Designing a Minibinder for a Putative Pre-16S rRNA Nuclease

A phenylalanine on a helix offers the only aromatic ring at this site on the target, a putative pre-16S rRNA nuclease from Actinomycetes.

The target sequence is: MERGKRIAFDYGDVRIGVAVSDQEAILAAPLTTLKNEVVTLQRELSELFYDIAPIHVYIGLPTHLSGAAGASSDKAKLFGEMIRDNFGFKVFLIDERFSTKSAERQLQSLSKAPSRNRGIIDQFAAANILEFALQIEKGQNKPAGVPL

The starting binder, 93 residues long, is: SDDDVTDAELDAFVARLRRELRALRREPDEEGYRRFNEQALRMADEASPAEFEIVAEVMQKGKDIVLGLDDPSEEEIDRFLEELLRRARRRRR

Folding the sequences together gives this model.
């Protein structure tokens, strides 16, 4: 795969988790959490993308175990389309149902320690999306998910 | 390659990671983890292969600290990093 950083977003109505990769697309790490607020979100995304110009942007789709899409999936798609249209990056949708056992253990640890704040939880969710996407890139030599 | 990194460069790299792990240990919250990962990723982007392996292990340790899966003392951090450094030096020989 092409060298360059990848970014993943865990879209939520209130908060959006952000994770980023290294240049070789081997490591995925949580980076920050954004408020999903009209006044500030565009500015924060502009600052983020000025610092990190990703070659792939991944958006996690919140889906039910049955695979049914809902209002949250529609909003995540609109968020991804806004990024593609306003910033010009390649955007891909990732089905979140394919989490790993490592991701499950992380979420279990966070729920046992609720004093760890909501921002950390959102960041790990984004990192798990990115880790999954990077594994697919490596295995298939093409971007993960469904392009927008 | 591993052949291009010196012992002095490895020592300096590990010293930076020691400082970052100690800082995260003191502030294992959202802001502390954000700063830790920003520094670790910057270091990873500049790293030789031996240094990259070290920073990857350190990032996993930082994750464990933030998740509450590990609560190392400063001495335990030092021992962890010395082992990584020892492994990196062996691989260059």
């Amino acid at each position: 795969m092409e060298r360059g950083k990848r970014i993943a977003f865990d879209y939520g109505d209130v908060r959006i988790g952000v994770a980023v990769s290294d240049q070789e697309a081997i490591l995925a790490a949580p980076l920050t959490t954004l408020k999903n607020e009209v006044v500030t979100l565009q500015r924060e995304l502009s600052e983020l993308f000025y610092d990190i110009a990703p070659i792939h942007v991944y958006i996690g789709l919140p889906t039910h175990l049955s695979g049914a899409a809902g209002a949250s999936s529609d909003k995540a798609k609109l968020f991804g389309e806004m990024i593609r249209d306003n910033f010009g990056f390649k955007v891909f949708l990732i089905d979140e149902r394919f989490s790993t056992k490592s991701a499950e253990r992380q979420l279990q640890s966070l729920s046992k320690a609720p004093s760890r704040n909501r921002g950390i939880i959102d960041q790990f969710a984004a990192a798990n999306i990115l880790e999954f996407a990077l594994q697919i890139e490596k295995g298939q030599n093409k971007p993960a998910g469904v392009p927008l | 390659s591993d052949d291009d990194v010196t012992d002095a460069e490895l020592d300096a790299f590990v010293a930076r990671l020691r400082r970052e792990l100690r800082a995260l240990r003191r502030e294992p919250d959202e802001e502390g983890y954000r700063r830790f990962n920003e520094q670790a990723l910057r270091m990873a982007d500049e790293a030789s292969p031996a240094e990259f392996e070290i920073v990857a292990e350190v990032m996993q340790k930082g994750k464990d600290i933030v998740l509450g899966l590990d609560d190392p003392s400063e001495e335990e951090i030092d021992r962890f990093l010395e082992e990584l450094l020892r492994r990196a030096r062996r691989r260059r020989r």

None of these binders has been made or assayed, so structures and outcomes alike are computed predictions.

The binder's second and third helices face that ring, Phe124, along with a target strand carrying Ala29 and Pro30 and a loop running from Asp22 to Leu27. Every mutation is in the binder, and each step is compared with the best design so far.

Q: What happens if we change aspartate 29 to glycine and tyrosine 33 to phenylalanine?

A: The pair is predicted to destabilize the complex and is dropped. Phe33 keeps the tyrosine's contacts with target Pro30 and Phe124 and adds Ile120, while position 29 only grazes the target either way. The missing hydroxyl or a looser loop could be responsible.

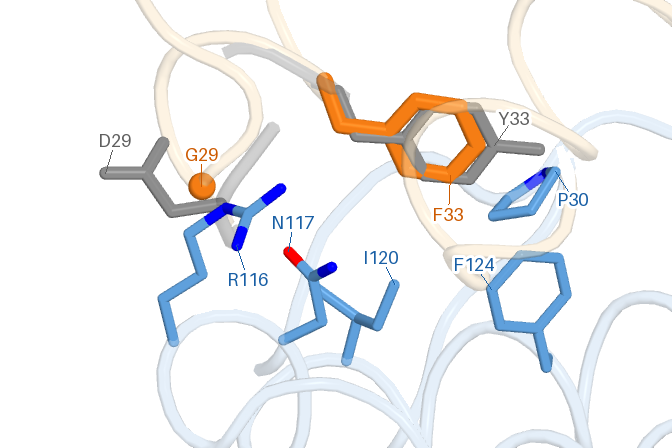
Aspartate 29 to glycine and tyrosine 33 to phenylalanine near target Pro30, Ile120 and Phe124, with old side chains gray, new ones orange and target residues blue. Each close-up shows one of several predicted models, with close polar atoms joined by dashes; the text goes by what most predictions agree on, which may be fewer bonds.

Q: How about asparagine 37 to serine, in the second helix?

A: We expect a much weaker binder, so asparagine stays. Asn37 rests against target Ala29; with serine, no reliable binding arrangement emerges.

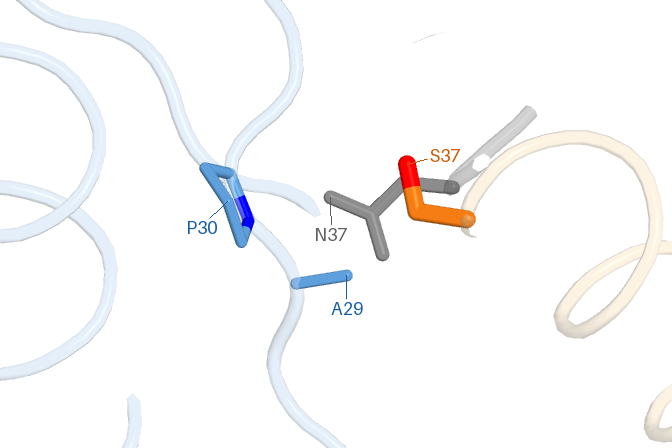
Asparagine 37 to serine beside target Ala29 and Pro30.

Q: In the third helix, what comes of phenylalanine 52 to alanine with valine 66 to methionine?

A: A weaker binder is expected, and neither is kept. Phe52 covers target Asp22, Ile26 and Leu27, whereas alanine scarcely reaches that loop. Met66 retains valine's contact with target Phe124 but loses Ile120. Uncovering the greasy loop residues is a plausible cost.

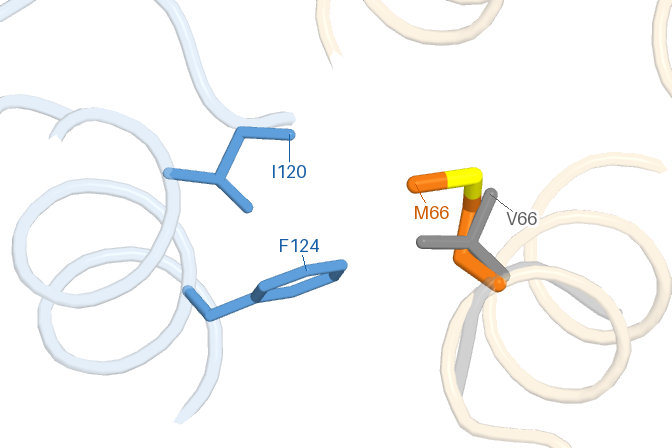
Valine 66 to methionine near target Ile120 and Phe124, with the old binder overlaid on the new pose.

Q: Suppose phenylalanine 52 to alanine comes with asparagine 37 to arginine instead?

A: This is predicted to destabilize the complex severely, and we discard it. The binder has no convincing placement. Arginine may crowd target Ala29 just as the loop loses its covering ring.

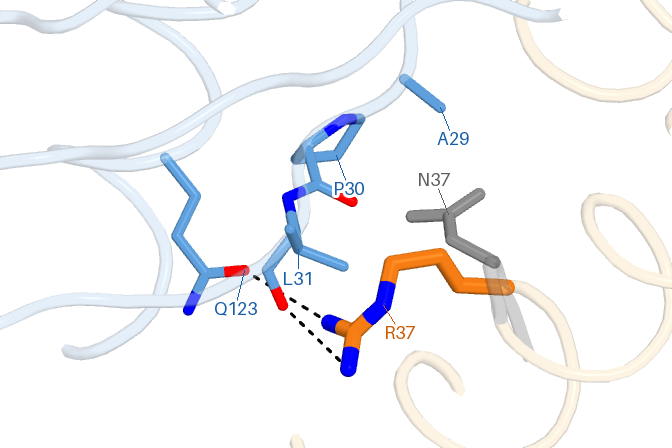
Asparagine 37 to arginine near target Ala29, Pro30 and Leu31.

Q: What do proline 28 to glutamate and alanine 56 to phenylalanine do?

A: They are expected to give a weaker binder and are set aside. Position 28, in a loop, still brushes target Arg116 and Ile120, and position 56, in the third helix, still meets target Leu27. These contacts leave the loss unexplained.

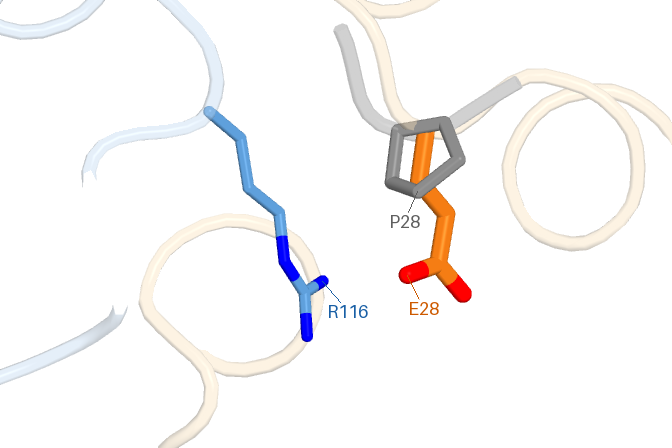
Proline 28 to glutamate beside target Arg116.

Q: And lysine 63 to leucine with leucine 67 to phenylalanine?

A: The prediction is a greatly destabilized complex, so both are dropped. The original third-helix residues share target Phe124, and Leu67 also reaches target Gln106 and Leu110. The variant cannot be placed reliably, perhaps because its hydrophobic replacements have unsuitable shapes.

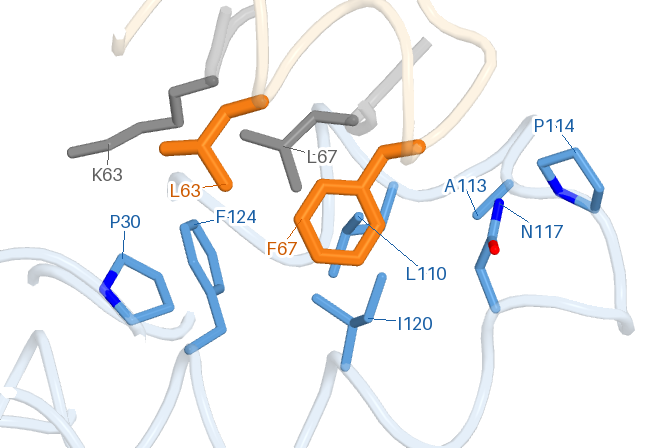
Lysine 63 to leucine and leucine 67 to phenylalanine near target Leu110 and Phe124.

Q: Where do asparagine 37 to valine and glutamate 46 to phenylalanine take us?

A: To an expected weaker binder, which we leave behind. Val37 only skims target Ala29 and Pro30, and binder Ala56 loses target Leu27. Position 46 has no lasting contact either way. Valine's branching may sit poorly in the second helix.

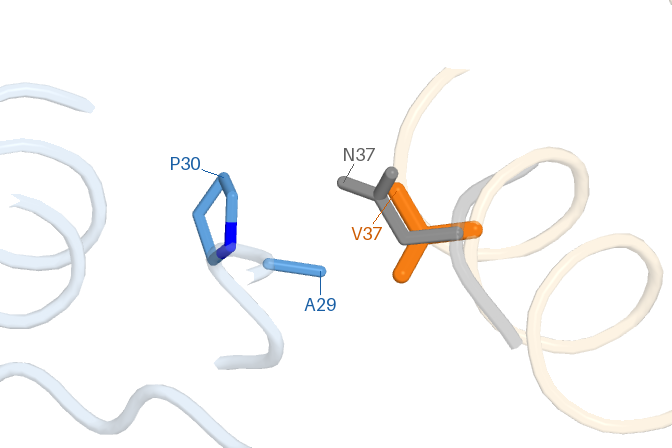
Asparagine 37 to valine beside target Ala29 and Pro30.

Q: What about tyrosine 33 to leucine with alanine 50 to serine?

A: The pair is predicted to stabilize the complex, and both are carried forward. Leu33 keeps target Pro30 and Phe124 and adds Ile120, while binder Met59 gains target Ala29. Position 50, in the third helix, stays off the interface, making leucine the likelier contributor. Phenylalanine reaches the same three partners, so any advantage may lie in shape.

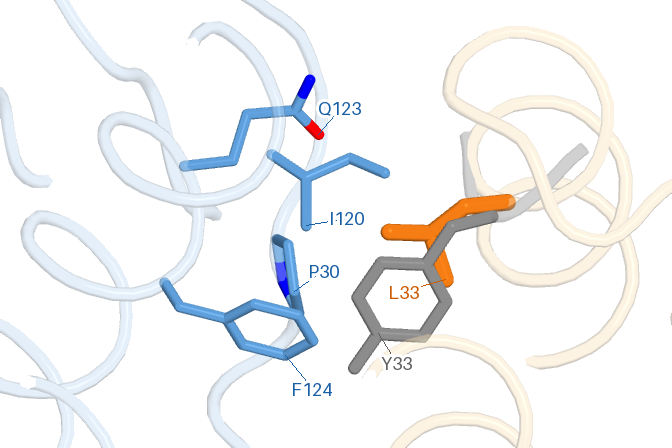
Tyrosine 33 to leucine among target Pro30, Ile120 and Phe124.

Q: How does alanine 44 to isoleucine fare?

A: It is expected to make a far weaker binder and is rejected. Ala44, in the second helix, lightly touches target Leu27, and isoleucine leaves no dependable pose. There is probably little room here.

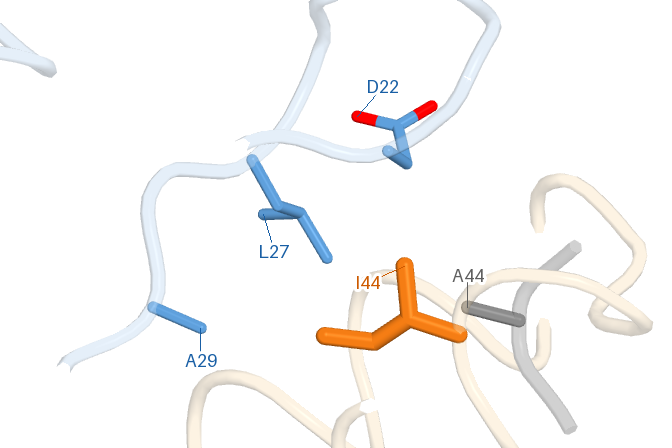
Alanine 44 to isoleucine near target Asp22, Leu27 and Ala29.

Q: Next door, what follows from aspartate 45 to asparagine?

A: A large destabilization is predicted, so aspartate remains. Although close to the like charge of target Asp22, it forms a salt bridge with target Lys5 and a hydrogen bond to the backbone of target Gln23. Neutral asparagine yields no trustworthy arrangement, suggesting that the charge matters.

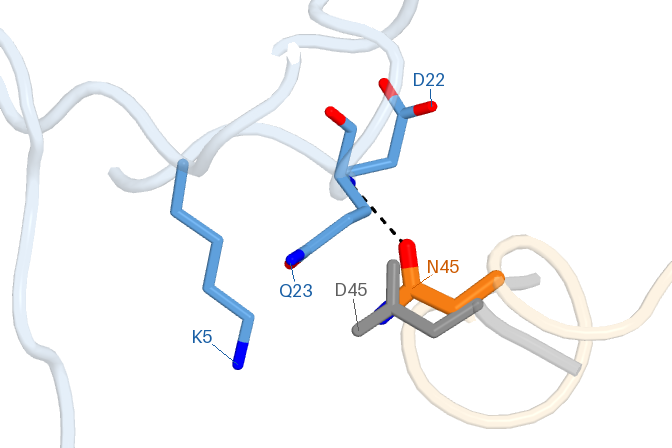
Aspartate 45 to asparagine near target Lys5, Asp22 and Gln23.

Q: What if we combine glutamate 38 to tryptophan with leucine 67 to isoleucine?

A: Predicted stability is essentially unchanged, and neither is adopted. Trp38 keeps glutamate's contact with target Leu31 and adds target Ile52. Ile67 holds target Phe124 but releases Gln106 and Leu110, and binder Leu33 loses target Ile120. Gains and losses may cancel.

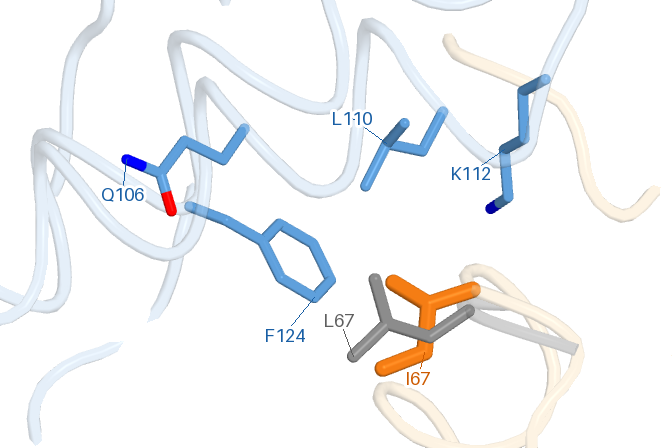
Leucine 67 to isoleucine near target Gln106, Leu110 and Phe124.

Q: How about glutamate 30 to tyrosine with aspartate 45 to glutamine?

A: We expect a much weaker binder and keep neither. In the best design so far, Glu30 hydrogen-bonds to target Thr33 and Gln123 and lies against Gly119 and Ile120. The variant lacks a credible pose. Losing the charge at position 45 might suffice, so tyrosine's share is unknown.

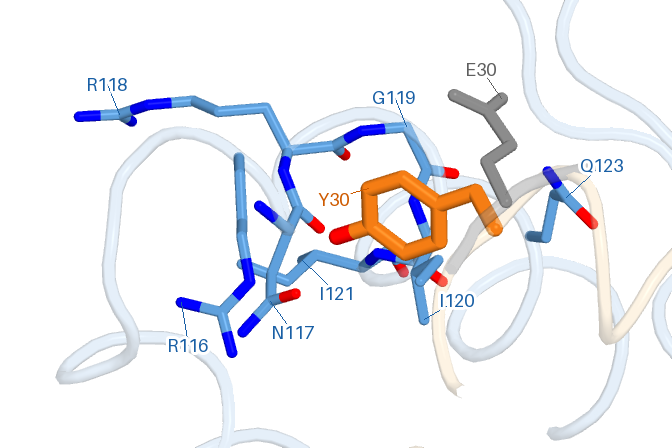
Glutamate 30 to tyrosine near target Gly119, Ile120 and Gln123.

Q: What results from asparagine 37 to methionine and leucine 41 to phenylalanine?

A: Together they are predicted to destabilize the complex sharply, and both go. Asn37 now hydrogen-bonds to the backbone of target Pro30, while Leu41 sits against target Asp22 and Ala29. No clear placement survives, possibly because the larger side chains hold the helix off the strand.

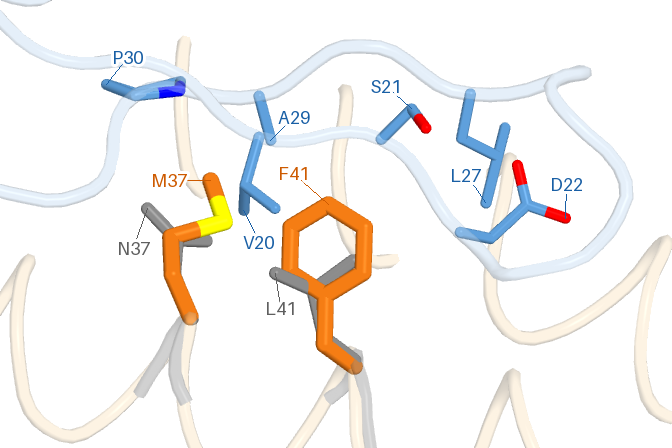
Asparagine 37 to methionine and leucine 41 to phenylalanine near target Asp22, Ala29 and Pro30.

Q: And aspartate 4 to asparagine with valine 66 to methionine?

A: This is expected to be a stronger binder and becomes the best design so far. Val66 touches only target Ile120 at this point; flexible methionine spans Ile120 and Phe124. Position 4, in a loop, makes no steady contact, so methionine's reach is the likelier explanation, though its earlier pairing with Ala52 shows that it guarantees nothing.

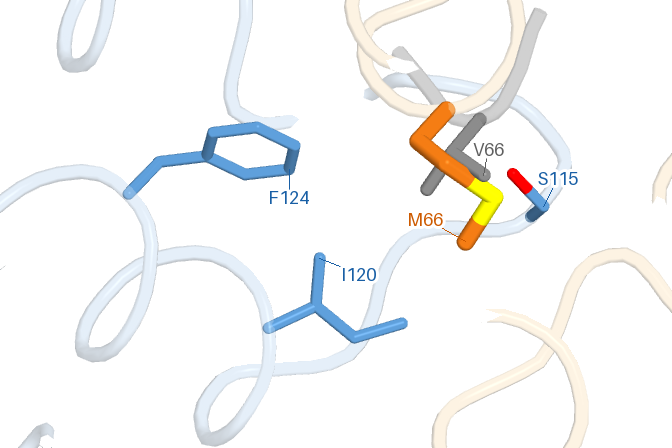
Valine 66 to methionine beside target Ile120 and Phe124.

Q: What does asparagine 37 to serine do in this design?

A: It is predicted to stabilize the complex, and we keep it. Serine gives up target Ala29 but preserves the hydrogen bond to the Pro30 backbone. Binder Leu41 gains target Val20, binder Met59 gains target Leu27, and binder Lys63 hydrogen-bonds to the backbone of target Ala28. This reverses the second step's result: perhaps the intervening mutations let a smaller residue seat the helices more closely.

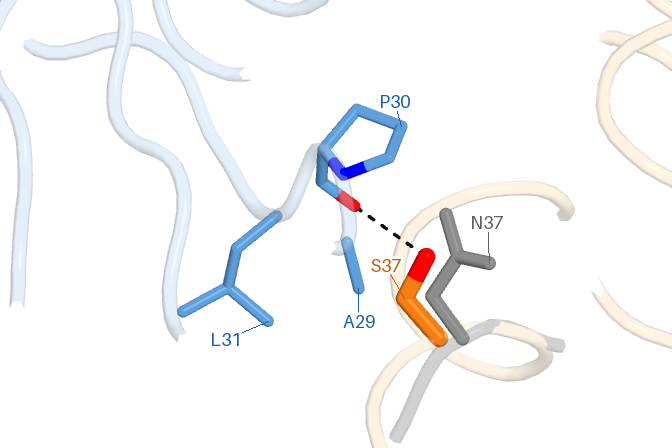
Asparagine 37 to serine near target Ala29, Pro30 and Leu31.

Q: One helical turn away, how does arginine 34 to threonine compare?

A: Expected binding is about the same, so arginine stays. Threonine trades a hydrogen bond and packing at target Thr32 for similar contacts at Leu31, bonding to its backbone. Binder Ser37 gains that leucine as Glu38 loses it, suggesting an even exchange.

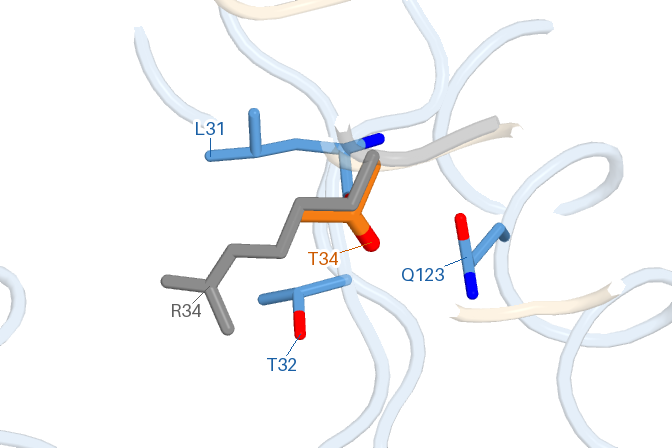
Arginine 34 to threonine beside target Leu31 and Thr32.

Q: What happens with arginine 34 to leucine and leucine 41 to tyrosine?

A: A far weaker binder is expected, and the pair is dropped. Leu41 nestles among target Val20, Ser21, Asp22 and Ala29, where tyrosine may not fit, and Leu34 cannot make a side-chain hydrogen bond to target Thr32. No reliable pose is available to check either idea.

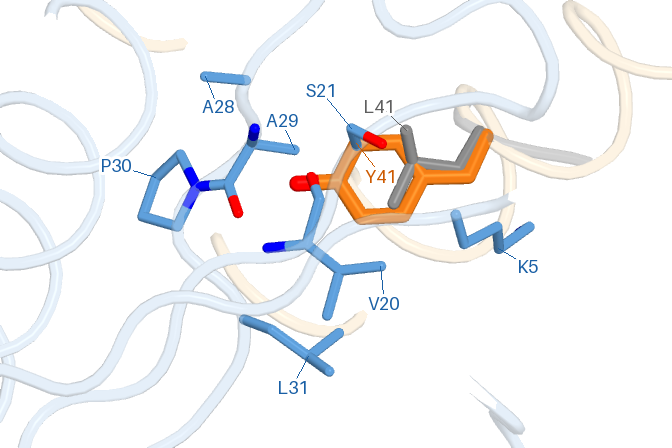
Leucine 41 to tyrosine near target Val20, Ser21 and Ala29.

The best design overall carries aspartate 4 to asparagine, tyrosine 33 to leucine, asparagine 37 to serine, alanine 50 to serine and valine 66 to methionine. Its interface is confidently modelled, and it is expected to be a much stronger binder than the start.

Its sequence is: SDDNVTDAELDAFVARLRRELRALRREPDEEGLRRFSEQALRMADEASPSEFEIVAEVMQKGKDIMLGLDDPSEEEIDRFLEELLRRARRRRR

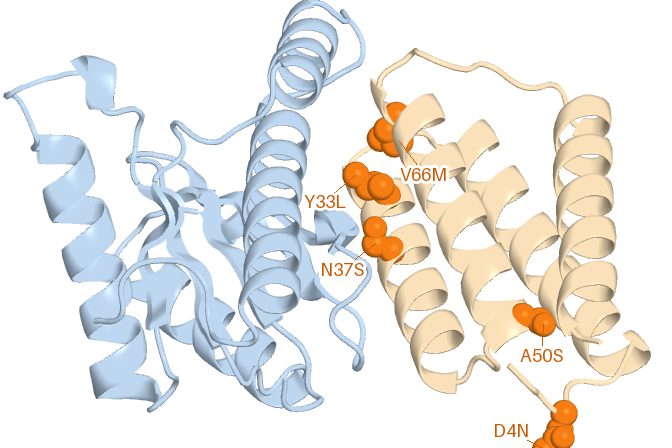
The final complex, with the target pale blue, the binder pale orange and side chains that differ from the start as orange spheres.

What, then, does this target want? Around its Pro30, Ile120 and Phe124, the predictions favor nonaromatic packing from binder Leu33, Met66 and Leu67, with Lys63 alongside. Along its strands, they favor binder Leu41 and a small hydrogen-bonding Ser37, the latter only once the other mutations are present. At its loops, they favor a negative charge at binder position 45 and retaining the ring of binder Phe52. Binder positions 34 and 38 appear more tolerant. The predictions discourage neutralizing Asp45 or enlarging Ala44 and, on the evidence of paired mutations, adding bulk at binder positions 37 and 41.